The starting design was an antibody Fv directed at a DUF2283 domain-containing protein from Flavobacterium.

Target sequence: MEKITYDGMRNFILENELTDSVAISLHPDSFDDLVMDYLDVNGNQIERPFEILGIEILQDFSGAVEKDKVNLLDAVK

Starting design: VH: QITLKESGPTLVKPTQTLTLTCTVSGFSLTGYVVNWIRQPPGKALEWLGVIFHEGSTYYNAAFMSRLTITKDNSKNQVVLTMNNMDPVDTATYYCARDSRLGQFTLFDYWGQGTLVTVSS VL: DIQMTQSPSSLSASVGDRVTITCKASQDINEFLAWYQQKPGKAPKLLIYDGDIRFTGVPDRFSGSGYGTDFTFTISSLQPEDIATYFCQQDYTLRPTFGQGTKLEIK

Every structure and outcome here reflects a computational prediction, and none was measured in a lab. Residues are numbered sequentially along each chain, not by an antibody scheme.

The binder's CDR-H2 lay along an acidic target helix. Heavy F52 rested on D32 and M36, heavy H53 hydrogen-bonded to D29 and D32, and heavy Y58 touched L39. Heavy E54 paired with target K67 but sat near the like charges of D29 and D33. In CDR-H3, heavy R100 met target F61, heavy Q103 hydrogen-bonded to Q59, and heavy F104 nestled against I46, E47, R48 and F50.

The light chain surrounded target R48. Light D50 and D91 formed salt bridges to it, light F32 lay against it, and light Y92 bonded to its backbone. Light L94 made a backbone hydrogen bond with nearby target I46.

## Candidate 1

Much tighter binding than the start was computed for heavy R100E/light Y92K. Heavy 100 reversed its charge but stayed against target F61. Light K92 gave up the tyrosine's hydrogen bond to target E47, remained beside that acid, and added a bond to the R48 backbone. Heavy Q103 also reached target F50. Lysine may suit a spot lined by an acid and backbone oxygens, though either mutation could have driven the gain. This candidate became the incumbent.

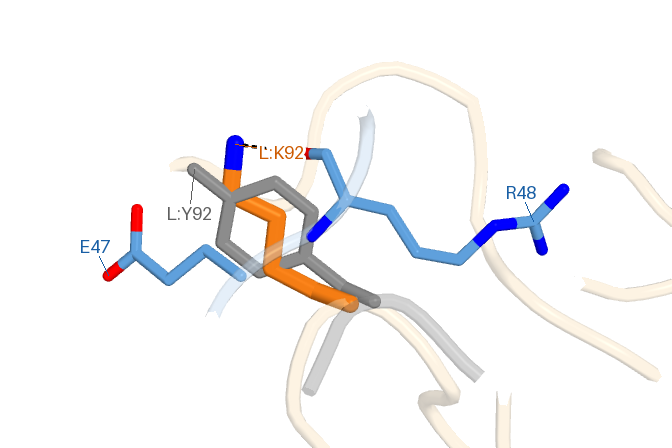
Light Y92K beside target E47 and R48, with the old side chain gray, the new one orange and target residues blue. Each close-up shows one of several predicted models, with close polar atoms joined by dashes; only those that persist from model to model count as bonds in the text.

## Candidate 2

Predicted binding strength for heavy S56L/light F32E was far lower than for the incumbent. Leucine settled on target M36, which serine had only grazed. Light E32 gained a salt bridge to target R48 but lost the ring's contact with P49, and heavy Y58 and Q103 each lost a hydrogen bond. With light D50 and D91 already serving R48, another acid may have been worth less than aromatic packing.

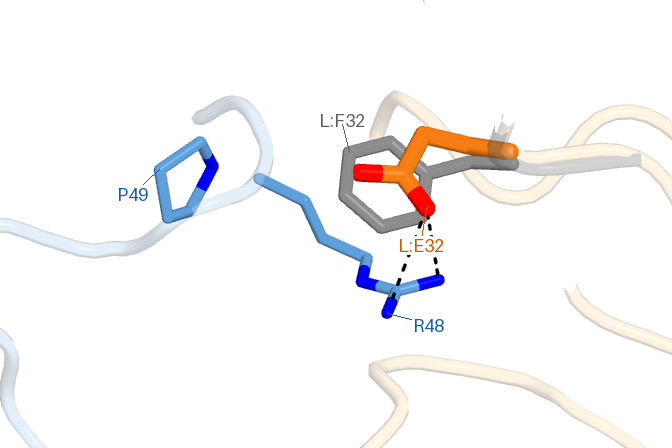
Light F32E with target R48 and P49.

## Candidate 3

The model suggested that light F32M/L94H left affinity far lower than before. Methionine kept target R48 but, like glutamate, missed P49. Histidine exchanged leucine's hydrophobic contacts with target L39 and I46 for contact with Q45 and hydrogen bonds to the I46 backbone. Heavy Q103 also lost its bonds to target F50 and I57. The new polar contacts apparently could not repay these losses.

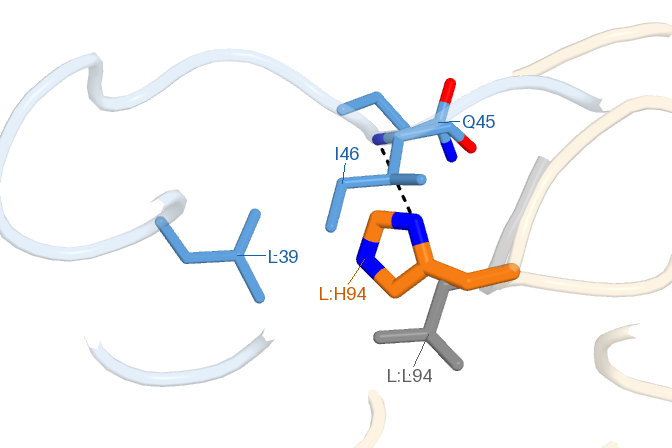
Light L94H with target L39, Q45 and I46.

## Candidate 4

Swapping in heavy E54Y/Y58F was predicted to make a weaker binder. Heavy Y54 removed a negative charge near target D33 and hydrogen-bonded to K67, which looked favorable. Heavy F58 touched target L39 and N44 but, lacking a hydroxyl, lost the bond to the N44 backbone. A polar group at heavy 58 may matter, although the two mutations were not separated.

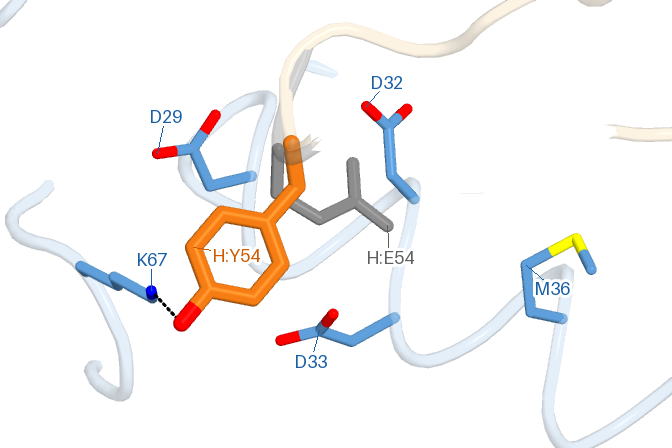
Heavy E54Y with target D29, D32, D33, M36 and K67.

## Candidate 5

Per the model, heavy E100L/F104M probably impaired recognition severely. Leucine touched target F61 just as glutamate had. Methionine retained target I46 and F50 but lost E47 and R48, while heavy Q103 came away from F50. A flexible, narrow side chain plausibly covered this target loop less well than a flat ring, though removing the charge at heavy 100 may also have cost something.

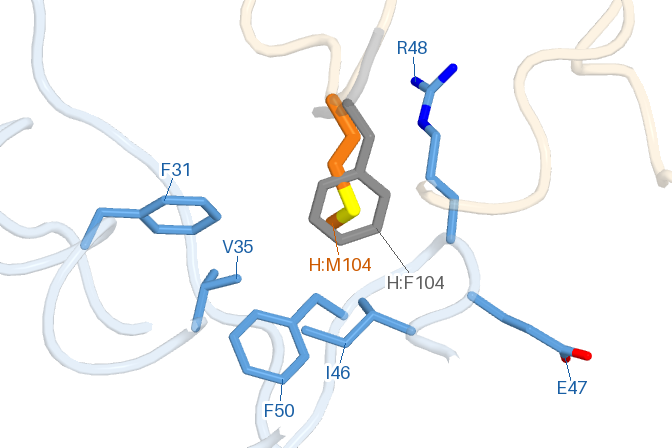
Heavy F104M with target F31, V35, I46, E47, R48 and F50.

## Candidate 6

For heavy F52I/T57Y, the computation gave much weaker binding. Isoleucine stayed on target D32 but no longer reached M36, and neighboring heavy H53 lost its hydrogen bonds to D32. Tyrosine at heavy 57 skimmed M36 as lightly as threonine had, so its bulk brought no firmer contact. The pair may have unsettled CDR-H2 on the helix, and candidate 1 remained the incumbent.

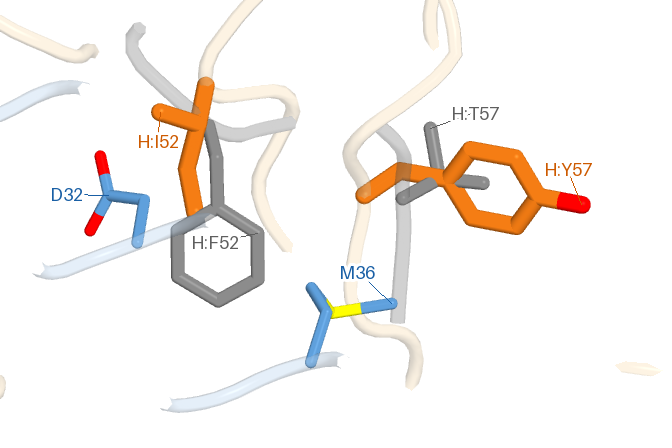
Heavy F52I/T57Y with target D32 and M36.

## Candidate 7

Modelled binding strength for heavy H53R/Y58H came out higher than for the incumbent. Arginine turned histidine's side-chain hydrogen bond with target D32 into a salt bridge and added bonds to Q59 and the P28 backbone. Its length and charge seemed well matched to this acidic part of the helix. Heavy H58 lost the bond to the target N44 backbone but rested on L39 and N44, and heavy F104 gained target F31 and V35 while leaving E47. Both mutations were carried forward.

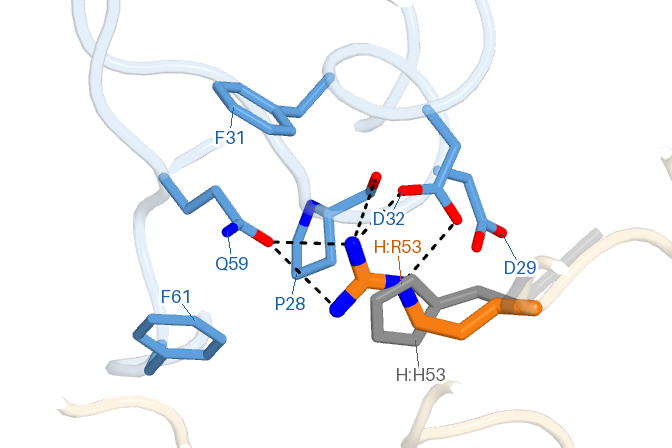
Heavy H53R with target residues including P28, D32 and Q59.

## Candidate 8

The model suggested that heavy T57W/light K92E left affinity far below the incumbent's. It could not place the complex reliably, so there were no new contacts to interpret. Previously, heavy T57 had hardly reached target M36, and light K92 had lain against E47. Repulsion between glutamate and E47 is one possible cause, and the bulk of tryptophan is another.

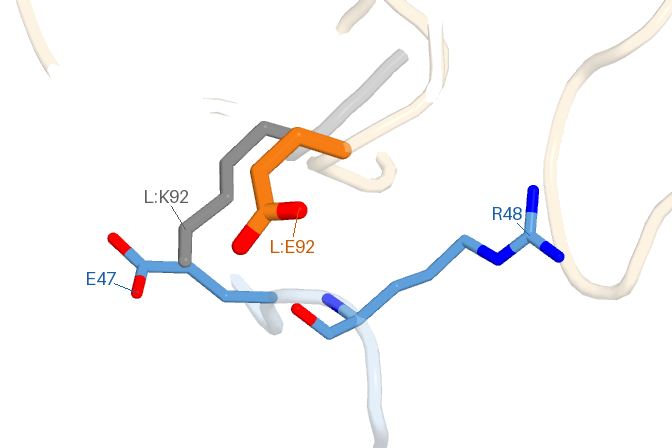
Light K92E with target E47 and R48.

## Candidate 9

Introducing heavy F52K/light L94W was expected to leave a much weaker binder. Lysine formed a salt bridge with target D32 but abandoned M36, and heavy R53 lost its hold on P28 and its backbone bond to D32. Tryptophan touched target V35 and made a backbone bond with I46, in place of leucine's packing against L39 and I46. Both mutations gave up hydrophobic contacts, which probably outweighed what they added.

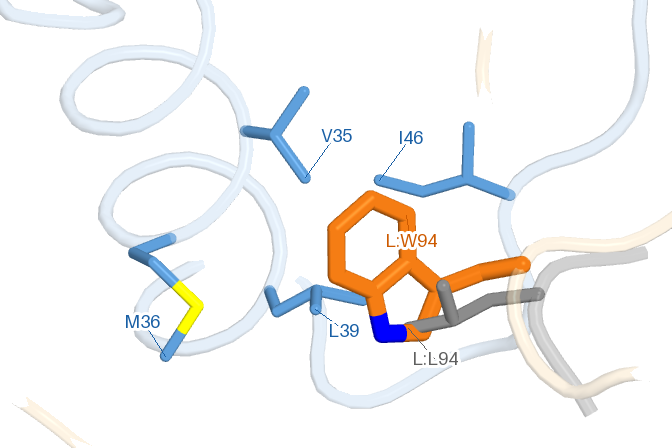
Light L94W with target V35, M36, L39 and I46.

## Candidate 10

According to the model, heavy F52Y/E54D probably impaired recognition. The mutated residues' own contacts did not explain this: tyrosine still covered target D32 and M36, and aspartate still sat near the like charge of D33. Between them, however, heavy R53 lost its contacts with target P28 and its backbone bond to D32. Even conservative changes may have shifted the arginine.

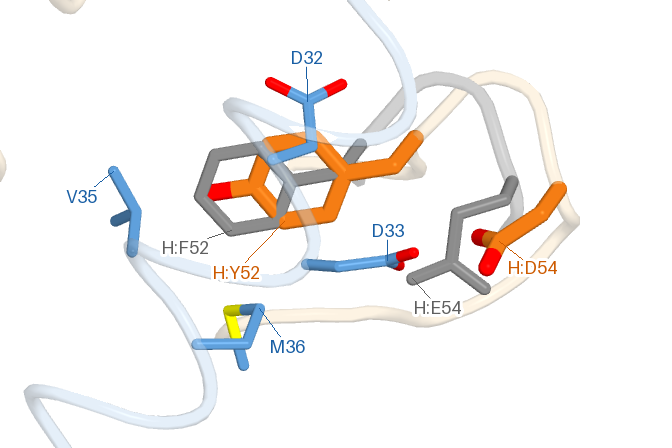
Heavy F52Y/E54D with target D32, D33, V35 and M36.

## Candidate 11

Weaker binding was computed for heavy T57F/light K92Y. Phenylalanine remained at the fringe of target M36. The restored tyrosine regained its hydrogen bond to target E47 but lacked lysine's extra bond to the R48 backbone. Elsewhere, heavy F104 slipped off target F31 and V35, light L94 left I46, and heavy E54 approached the like charge of D32. The result fitted a preference for lysine at light 92 without proving it.

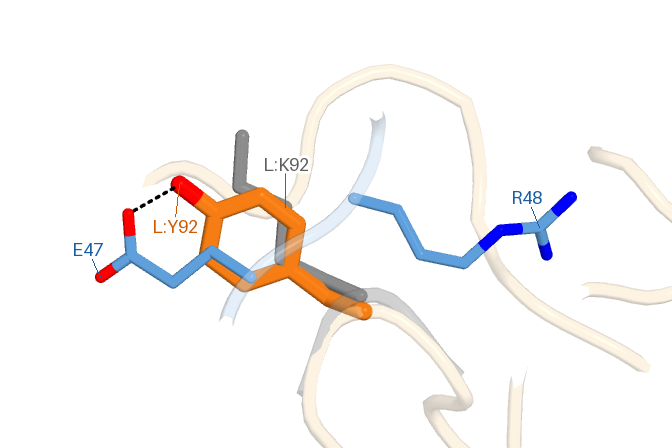
Light K92Y with target E47 and R48.

## Candidate 12

Predicted binding strength for heavy F52W/R53L fell far below the incumbent's. Tryptophan kept target D32 and M36 and added V35, which heavy F104 lost. Leucine preserved only the backbone bond to D32, forfeiting arginine's salt bridge and its links to target P28 and Q59. Losing that polar network was the likelier cause, though the larger ring could have contributed.

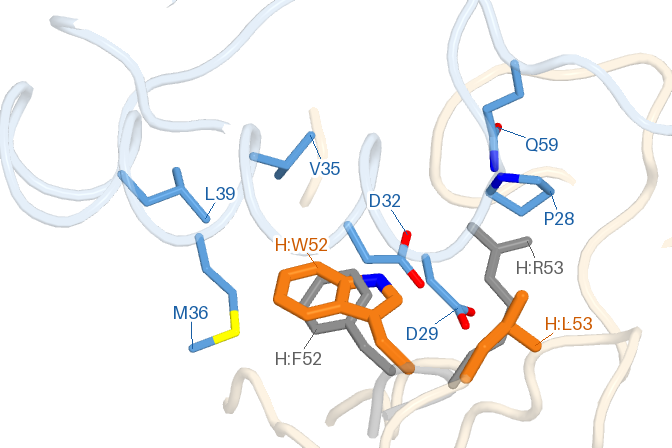
Heavy F52W/R53L with target residues including P28, D32, V35, M36 and Q59.

## Candidate 13

The model suggested that heavy S56D/light P96A left affinity higher than before. Aspartate lay on target M36, as serine by then did, and brought a like charge near D33. Neither residue at light 96 touched the target consistently. Heavy F52 gained target V35, while light K92 lost its extra bond to the R48 backbone. These contacts did not clearly explain the gain, although replacing proline may have let CDR-L3 settle differently. This candidate became the incumbent.

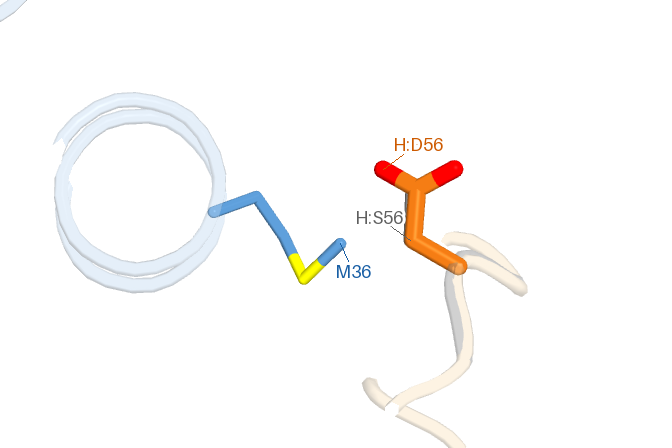
Heavy S56D with target M36.

## Candidate 14

Swapping in heavy F52K/F104W was predicted to weaken the binder. Lysine touched target D32 and M36 but lost V35. Tryptophan held target I46, R48 and F50 and picked up E47, yet gave up F31 and V35. Light L94 also left target L39. The interface thus lost hydrophobic contact along the helix, a plausible reason for the decline.

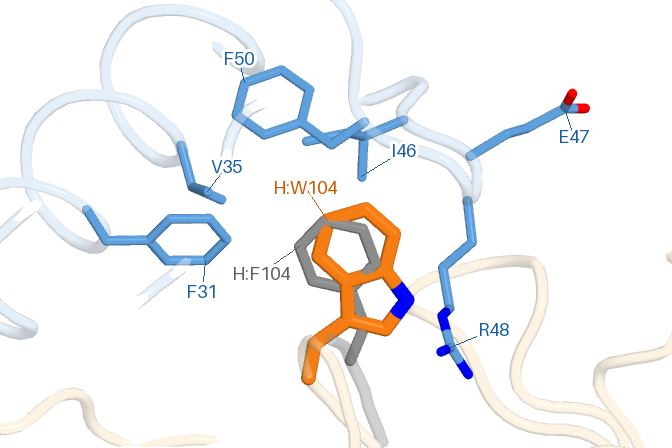
Heavy F104W with target F31, V35, I46, E47, R48 and F50.

## Candidate 15

Per the model, heavy R53H/light F55Y probably worsened recognition. Histidine still touched target P28 and hydrogen-bonded to D32 and Q59, but the salt bridge and the bond to the P28 backbone were gone. Heavy F52 also lost target V35. Light 55 had no lasting target contact in either form, so the loss of arginine seemed the more likely explanation.

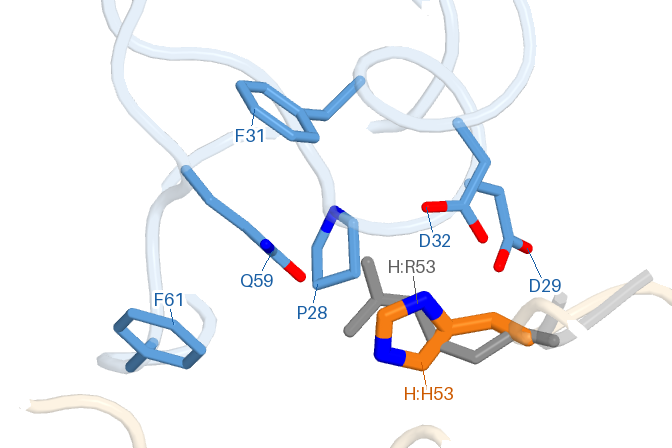
Heavy R53H with target residues including P28, D32 and Q59.

## Candidate 16

The computation for heavy H58Y/light A96P gave weaker binding. Tyrosine kept target L39 and N44 and recovered its bond to the N44 backbone, while proline, like alanine, made no steady contact. Light K92 regained its extra bond to target R48, but heavy F52 lost V35. Added hydrogen bonds therefore did not ensure a better prediction, and helix packing or loop shape may have mattered more. Neither reversion was kept.

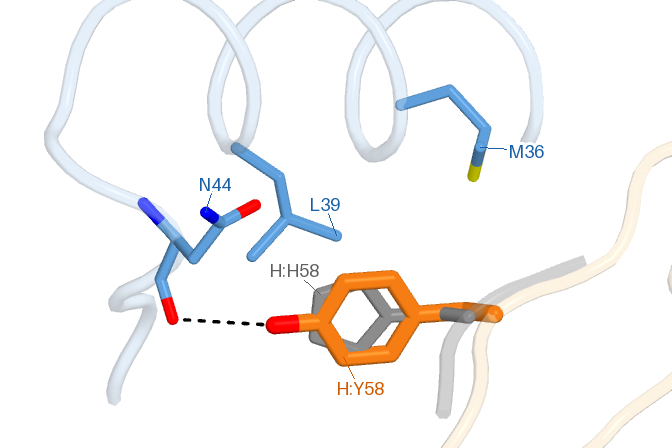
Heavy H58Y with target M36, L39 and N44.

## The final design and what the predictions favored

Candidate 13 was the best design, with predicted binding far stronger than the start. It carried heavy H53R/S56D/Y58H/R100E and light Y92K/P96A.

Final design: VH: QITLKESGPTLVKPTQTLTLTCTVSGFSLTGYVVNWIRQPPGKALEWLGVIFREGDTHYNAAFMSRLTITKDNSKNQVVLTMNNMDPVDTATYYCARDSELGQFTLFDYWGQGTLVTVSS VL: DIQMTQSPSSLSASVGDRVTITCKASQDINEFLAWYQQKPGKAPKLLIYDGDIRFTGVPDRFSGSGYGTDFTFTISSLQPEDIATYFCQQDKTLRATFGQGTKLEIK

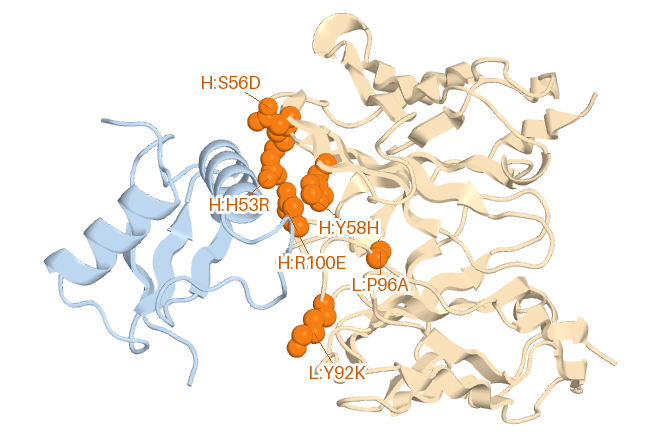
The final complex, with the target pale blue, the binder pale orange and side chains that differ from the start as orange spheres.

Because mutations came in pairs, preferences at single positions remain inferences. Along the target helix, the predictions favored phenylalanine at heavy 52 over D32, V35 and M36, and arginine at heavy 53 to link P28, D32 and Q59. Phenylalanine at heavy 104 and leucine at light 94 supplied hydrophobic contacts spanning the helix and the loop around I46, while heavy Q103 bonded to the target backbone.

Around target R48, the favored arrangement was an aromatic ring at light 32, lysine at light 92, and the acids at light 50 and 91, which were never varied. Heavy D56, H58 and E100 and light A96 belonged to improving pairs, but their own contributions were unclear.

The predictions argued against replacing heavy F52, heavy F104, light F32 or light L94, even for a new salt bridge or hydrogen bond. They also disfavored candidates with a bulky aromatic at heavy 57, an acid at light 92, or no positive charge at heavy 53 to meet target D32.